The target was a bacterial HTH hxlR-type domain-containing protein.

Target sequence: MKMETIGCLDAATDILGDKWTPRLLRLFLNQSTVRFCQLQESAGEINPRTLSARLVKLEESGIISKQPTSATRCEYILTKKGHDLMPILEGMHAWTAKYSD

Starting minibinder sequence: SLEREFVAITQEVQAVPDRELQDYGFFLIDLVDDFLEKGVFNFKLLYNFLKNLDDEEDRRFFRKLGRKVYKFLKKVDPKVAEEFRKTFEKAFNQ

In silico complex, binder last:
């Protein structure tokens, strides 16, 4: 059924279907843990409220996990479910590199 | 000790029930933590963050936390503390 085929992407697009989320998740490709200030810096001039809302959504979706790593640090890691999104992001990057400009 | 004072500030941020305010608090904690580790405070990132705080509750939260961080920074490096204070004034008084 065409409607069933179209709908089978909803779980992924609910997570990745905004301007900021794929960009935020790519930071995790180079770092095993990430702090909020690094996410803010990577996202550029994103509104901090928007950034926090995206991180909450990613946690609630099981994509990232926030954990204390010291008395003064709280860091985000990718979950197993989050790691499984990385090939999709790599495909988006490859497409962009090929067809942008 | 200075270390215990910074931990106490961090614990206050950890206790904030509003998740967005807690994340904002950790933004500032992270900058201070980086400064203590590497000797460089990222004033550009602080300024850009503060400029984009539109909500009055968020700005009030940051003023309170900023005063605590300022007092801490004065004990560590008065020159960094003064630039920190100026950065807040520039971002919030425009």
């Amino acid at each position: 059924m065409k409607m069933e085929t179209i709908g089978c992407l909803d779980a992924a697009t609910d997570i990745l279907g905004d301007k900021w989320t794929p960009r935020l998740l790519r930071l995790f490709l180079n770092q095993s843990t990430v702090r909020f200030c690094q996410l803010q810096e990577s996202a550029g001039e994103i509104n901090p409220r928007t950034l926090s809302a995206r991180l909450v959504k990613l946690e609630e979706s099981g994509i990232i996990s926030k954990q204390p790593t010291s008395a003064t640090r709280c860091e985000y890691i990718l979950t197993k479910k989050g790691h499984d999104l990385m090939p999709i992001l790599e495909g988006m990057h490859a497409w962009t590199a090929k067809y942008s400009d | 000790s200075l270390e215990r004072e910074f931990v106490a500030i961090t614990q206050e941020v950890q206790a904030v029930p509003d998740r967005e305010l807690q994340d904002y608090g950790f933004f500032l904690i992270d900058l201070v933590d980086d400064f203590l580790e590497k000797g460089v405070f990222n004033f550009k990132l602080l300024y850009n963050f503060l400029k984009n705080l539109d909500d009055e509750e968020d700005r009030r939260f940051f003023r309170k936390l900023g005063r605590k961080v300022y007092k801490f920074l004065k004990k560590v490096d008065p020159k960094v503390a003064e630039e920190f204070r100026k950065t807040f004034e520039k971002a919030f008084n425009q």

All structures and binding effects described here were predicted from computer models, not measured.

The D34W+F49Y variant was predicted to bind less strongly than the starting design. On binder helix 2, Asp34 had formed a salt bridge with target Arg35, which tryptophan only grazed. On helix 3, Tyr49 still lay against target Gln40 and Pro48 and also reached Phe36, but binder Tyr24 lost its hydrogen bond to the target's Arg49 backbone. The polar losses may have outweighed the added packing, and neither mutation was kept.

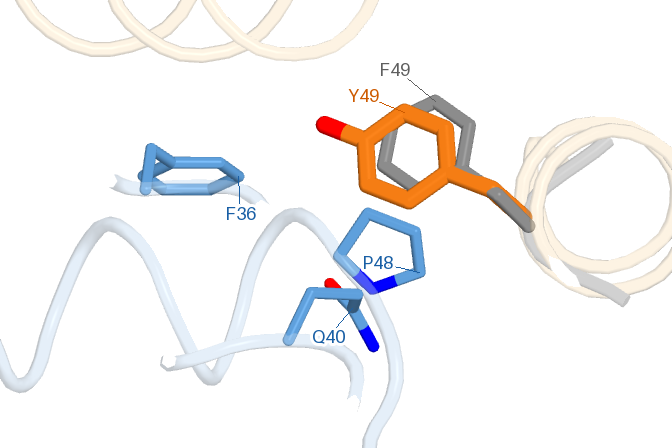
F49Y beside target Phe36, Gln40 and Pro48, with the old side chain gray, the new one orange and target residues blue. Throughout, dashed lines are the polar contacts of just the one model drawn; the text goes by what most predictions agree on, which may be fewer bonds.

Relative to the starting design, R19K+D23L seemed to disfavor complex formation in the model. On helix 2, Lys19 lost arginine's salt bridge with target Glu59 and most of its contact with Val56. Leu23 rested against target Phe36, Ser52, Leu55 and Tyr76, but could not replace aspartate's hydrogen bonds to Ser52 and Tyr76 or its salt bridge with Lys66. Either mutation could have been responsible.

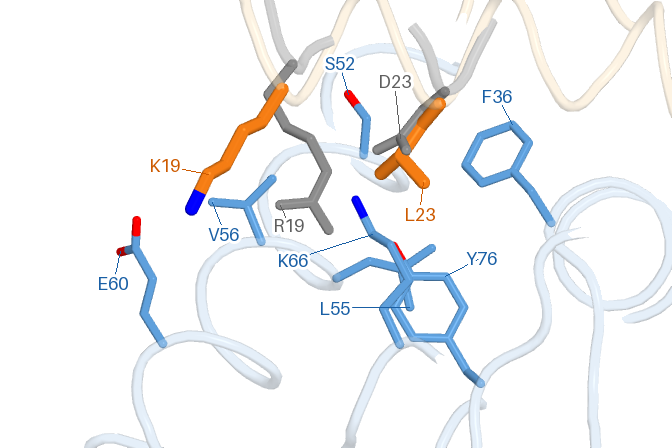
R19K+D23L with target residues including Phe36, Ser52, Val56, Lys66 and Tyr76.

The sequence containing L45R+D54N was predicted to bind far more loosely than the starting design. On helix 3, Leu45 had simply touched target Glu41, whereas arginine added a salt bridge to it and hydrogen bonds to Gln40 and the Cys37 backbone. However, binder loop residue 54 and the backbone of binder Asn52 both lost their hydrogen bonds to target Asn47, which may have mattered more.

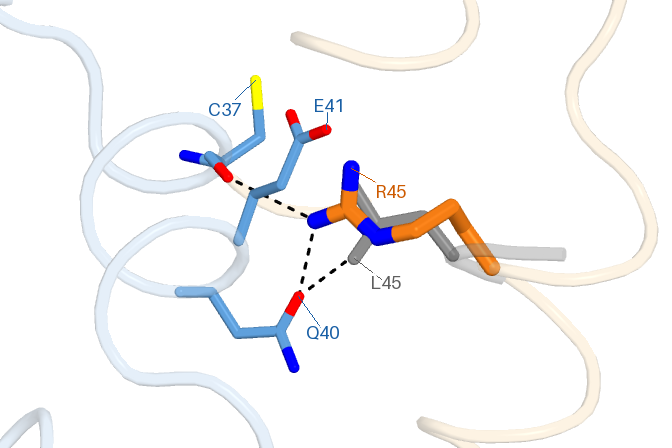
L45R beside target Cys37, Gln40 and Glu41.

For D33F, computed binding was weaker than for the starting design. Asp33 on helix 2 had formed salt bridges with target Arg35 and Arg73 and a hydrogen bond with Thr72. Phenylalanine retained only the packing against Arg73, and binder Phe6 and Val7 lost contact with the target's Ala71 and Thr72 loop. This basic patch appeared to suit a carboxylate better than a ring.

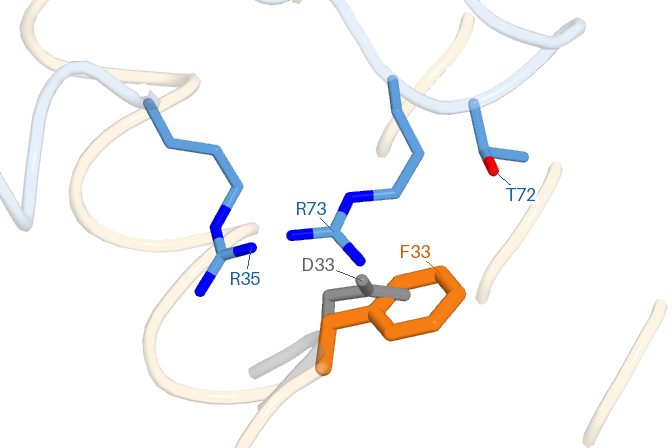
D33F beside target Arg35, Thr72 and Arg73.

Compared with the starting design, F27L+N52R was predicted to favor complex formation, and it became the best design so far. Leu27 on helix 2 covered target Phe36, Cys37 and Gln40 as phenylalanine had. On helix 3, Arg52 gave up a backbone hydrogen bond to target Asn47 but reached the backbone of Glu45 while staying against Pro48. Binder Asn42 also gained a hydrogen bond to target Glu41, while binder Asp54 lost its bond to Asn47. Arginine's reach may have helped, though neither mutation was tried alone.

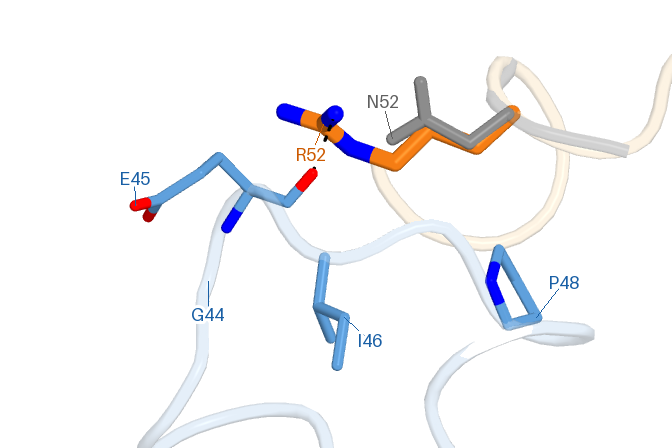
N52R beside target Gly44, Glu45, Ile46 and Pro48.

With D23N added, the sequence bound about as tightly in the model as the best design so far, and the mutation was not kept. Asparagine preserved the hydrogen bonds to target Ser52 and Tyr76 and replaced the salt bridge to Lys66 with a hydrogen bond. Hydrogen bonding therefore seemed more important here than charge.

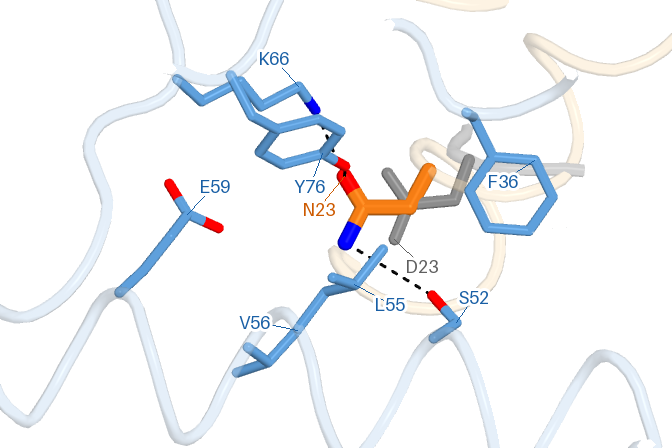
D23N with target residues including Phe36, Ser52, Lys66 and Tyr76.

The R19M+E20D variant was expected to bind less strongly than the best design so far. On helix 2, the shorter Asp20 kept the salt bridge with target Arg49 and hydrogen-bonded to Ser52. Met19 only brushed the target, without arginine's packing against Val56 or its pairing with Glu59. That made position 19 the likelier cause, although the pair did not isolate it.

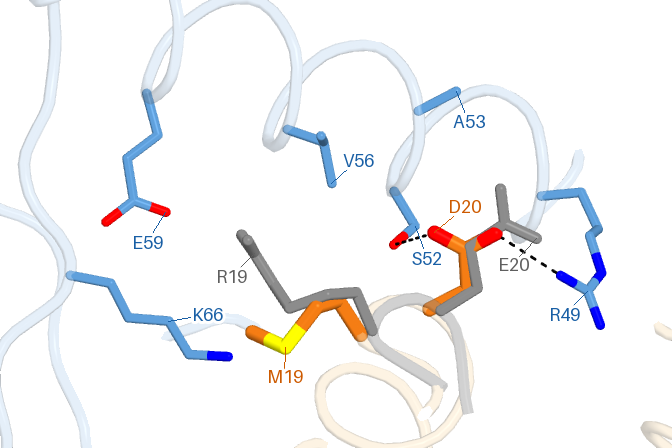
R19M+E20D with target residues including Arg49, Ser52, Val56 and Glu59.

Relative to the best design so far, Q14R+D55R seemed to favor the modelled complex, and both mutations were carried forward. Gln14 on helix 1 had scarcely reached target Ala71, whereas arginine hydrogen-bonded to the backbone of Ser70, Ala71 and Arg73. Loop carbonyls are natural partners for a guanidinium group. In the binder's loop, Arg55 replaced a salt bridge to target Arg49 with packing between like charges, so the gain plausibly came from Arg14, though the two were not separated.

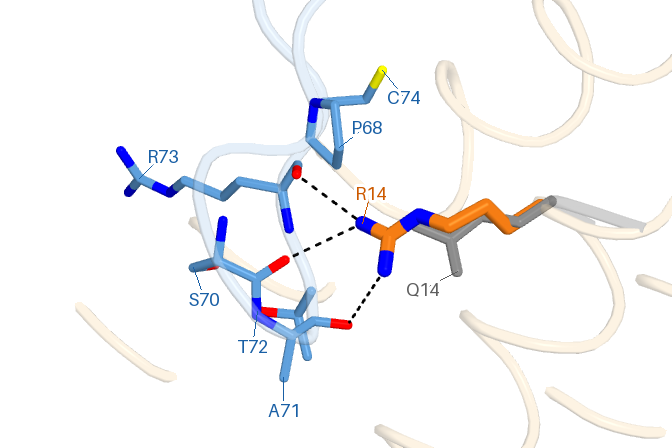
Q14R with target residues including Ser70, Ala71, Thr72 and Arg73.

The sequence containing R19E+D33P was predicted to bind far more loosely than the best design so far. Glu19 put a negative charge next to target Glu59, where arginine had formed a salt bridge. Pro33 lost the polar contacts with target Arg35, Thr72 and Arg73. Proline may also have distorted helix 2, since nearby binder Asp30 lost its hydrogen bonds to the backbone of target Phe36 and Cys37.

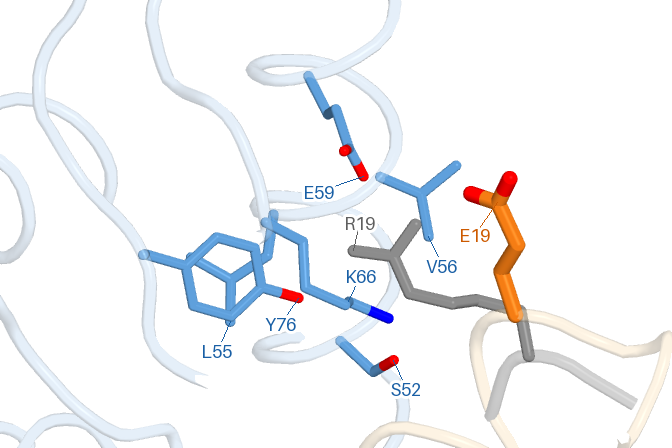
R19E with target residues including Val56, Glu59 and Lys66.

For D30I, computed binding was far weaker than for the best design so far. Asp30 on helix 2 had sat against target Arg35 and Cys37 and hydrogen-bonded to the backbone of Phe36 and Cys37. The variant could not be placed reliably on the target, so its contacts were unknown. An isoleucine side chain cannot accept hydrogen bonds, which suggested that an anchor had been removed.

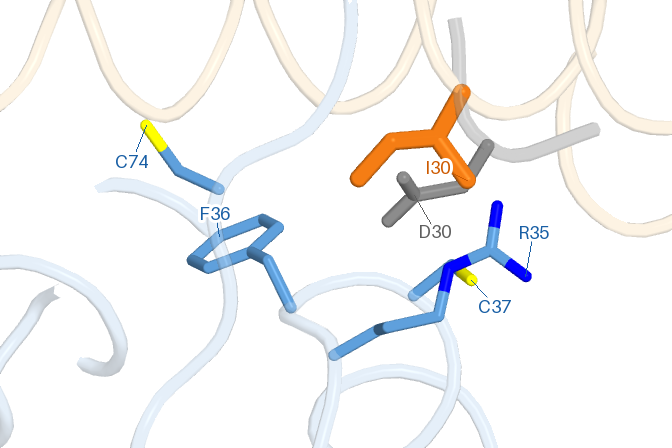
D30I with target Arg35, Phe36, Cys37 and Cys74.

Against the best design so far, Q22R+R52Y was predicted to disfavor complex formation. Gln22 on helix 2 had hydrogen-bonded to target Lys66, and arginine instead brought a like charge close to it. Tyr52 still lay against target Glu45 and Pro48 but lacked the hydrogen bond that Arg52 had been making to the target backbone, at Gly44 in this model. Both repulsion and the missing bond could have contributed.

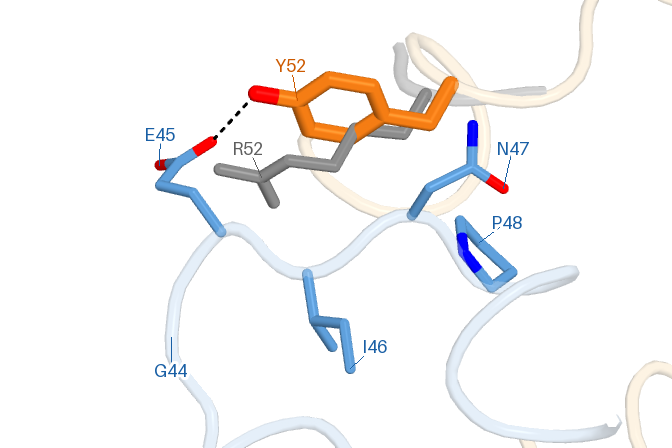
R52Y beside the target stretch from Gly44 to Pro48.

The sequence carrying F6E+R14F bound more loosely in the model than the best design so far. On helix 1, Glu6 stayed in contact with target Thr72. Phe14 settled against target Pro68 and Cys74 but gave up the hydrogen bonds to the loop backbone, and binder Asp33 lost its salt bridge with target Arg35. This fitted a need for a hydrogen-bond donor at position 14, without excluding a cost from Glu6.

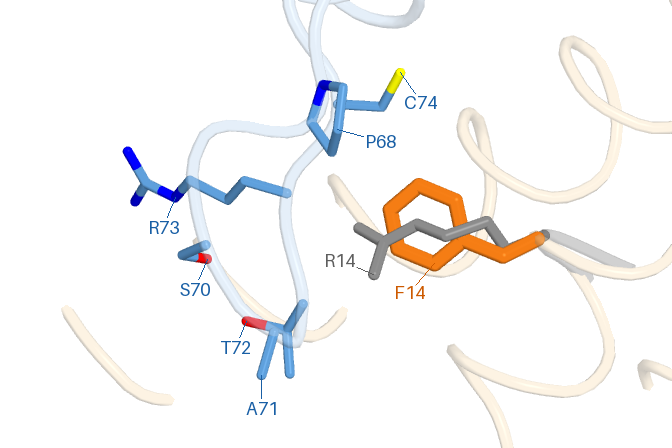
R14F with target residues including Pro68, Ser70, Ala71, Arg73 and Cys74.

The D23F variant was predicted to bind less strongly than the best design so far. The ring met target Phe36, Leu55, Val56 and Tyr76, at the expense of aspartate's polar bonds to Ser52, Lys66 and Tyr76. Together with the leucine and asparagine variants, this suggested that the site needed a polar partner despite its hydrophobic neighbors.

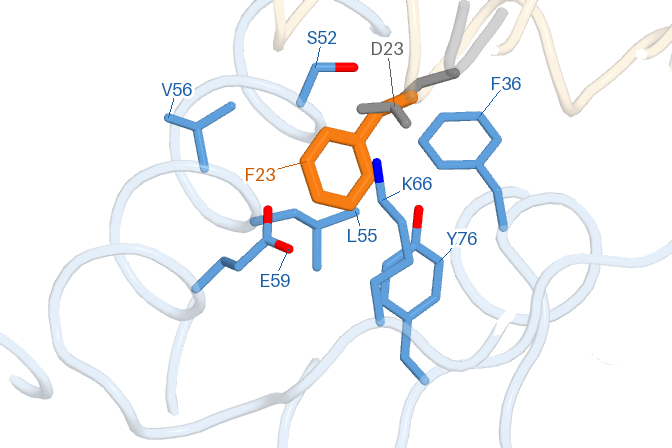
D23F with target residues including Phe36, Leu55, Val56 and Tyr76.

Relative to the best design so far, Y24L seemed to favor complex formation in the model, and it was kept. Leucine on helix 2 maintained the packing against target Pro48 and Arg49 without tyrosine's hydrogen bond to the Arg49 backbone. Elsewhere, binder Asp18 gained a salt bridge with target Arg49, binder Glu20 reached target Ala53, and the backbone of binder Arg52 bonded to target Asn47. The smaller side chain may have let the surrounding residues fit more closely.

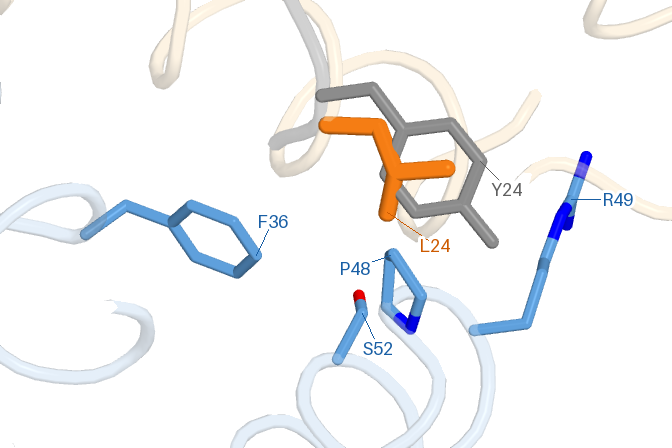
Y24L beside target Phe36, Pro48, Arg49 and Ser52.

The sequence containing F26I+D33K was expected to bind more loosely than the best design so far. Phe26 on helix 2 had rested on target Arg73 and Cys74, while isoleucine made no lasting contact. Lys33 kept a hydrogen bond to target Thr72 but lost the salt bridges with Arg35 and Arg73. Binder Asp30 and Asp34 paired with Arg73 instead, and Asp30 lost its bonds to the target backbone, so the cost probably spread beyond the mutated sites.

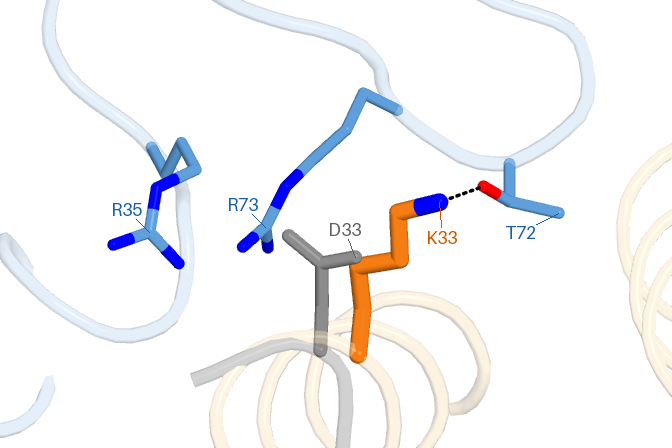
D33K beside target Arg35, Thr72 and Arg73.

For E20Y, computed binding was about as strong as for the best design so far, which stayed unchanged. Tyrosine lay against target Arg49, Ser52 and Ala53 as glutamate had, without the salt bridge to Arg49 or the backbone hydrogen bond to Ser52. The charge may have been dispensable because other binder acids also paired with Arg49.

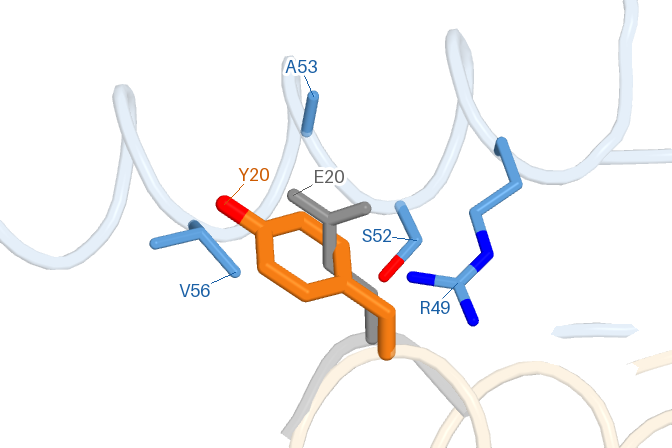
E20Y beside target Arg49, Ser52, Ala53 and Val56.

The best design overall carried Q14R+Y24L+F27L+N52R+D55R. It was predicted to bind far more strongly than the starting design, with a confidently modelled interface.

Final sequence: SLEREFVAITQEVRAVPDRELQDLGFLLIDLVDDFLEKGVFNFKLLYNFLKRLDREEDRRFFRKLGRKVYKFLKKVDPKVAEEFRKTFEKAFNQ

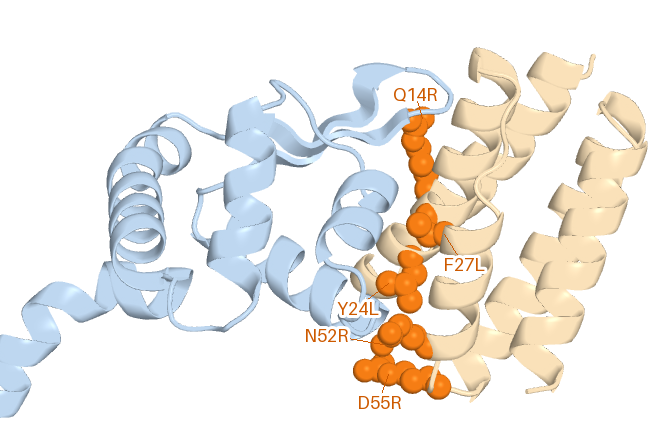
The final complex, with the target pale blue, the binder pale orange and the side chains that differ from the start as orange spheres.

The predictions favored a binder whose helix 2 carried the interface through matched polar groups: Asp30 against the backbone of target Phe36 and Cys37, Asp33 between target Arg35 and Arg73, and aspartate or asparagine at position 23 facing target Ser52, Lys66 and Tyr76. Leucine was preferred to tyrosine at binder position 24 and was accommodated at 27, while position 20 accepted glutamate or tyrosine. Paired mutations pointed less firmly to binder Arg19 opposite target Glu59, binder Phe26 against target Arg73 and Cys74, and arginines at binder positions 14 and 52 reaching the backbone of the target's loops.

The predictions disfavored hydrophobic side chains at binder positions 23, 30 and 33, most sharply at 30. Variants with proline or lysine at 33, glutamate at 19 or arginine at 22 also fared worse, as did L45R+D54N, although each involved two mutations. Added packing generally did not make up for lost polar contacts at these sites.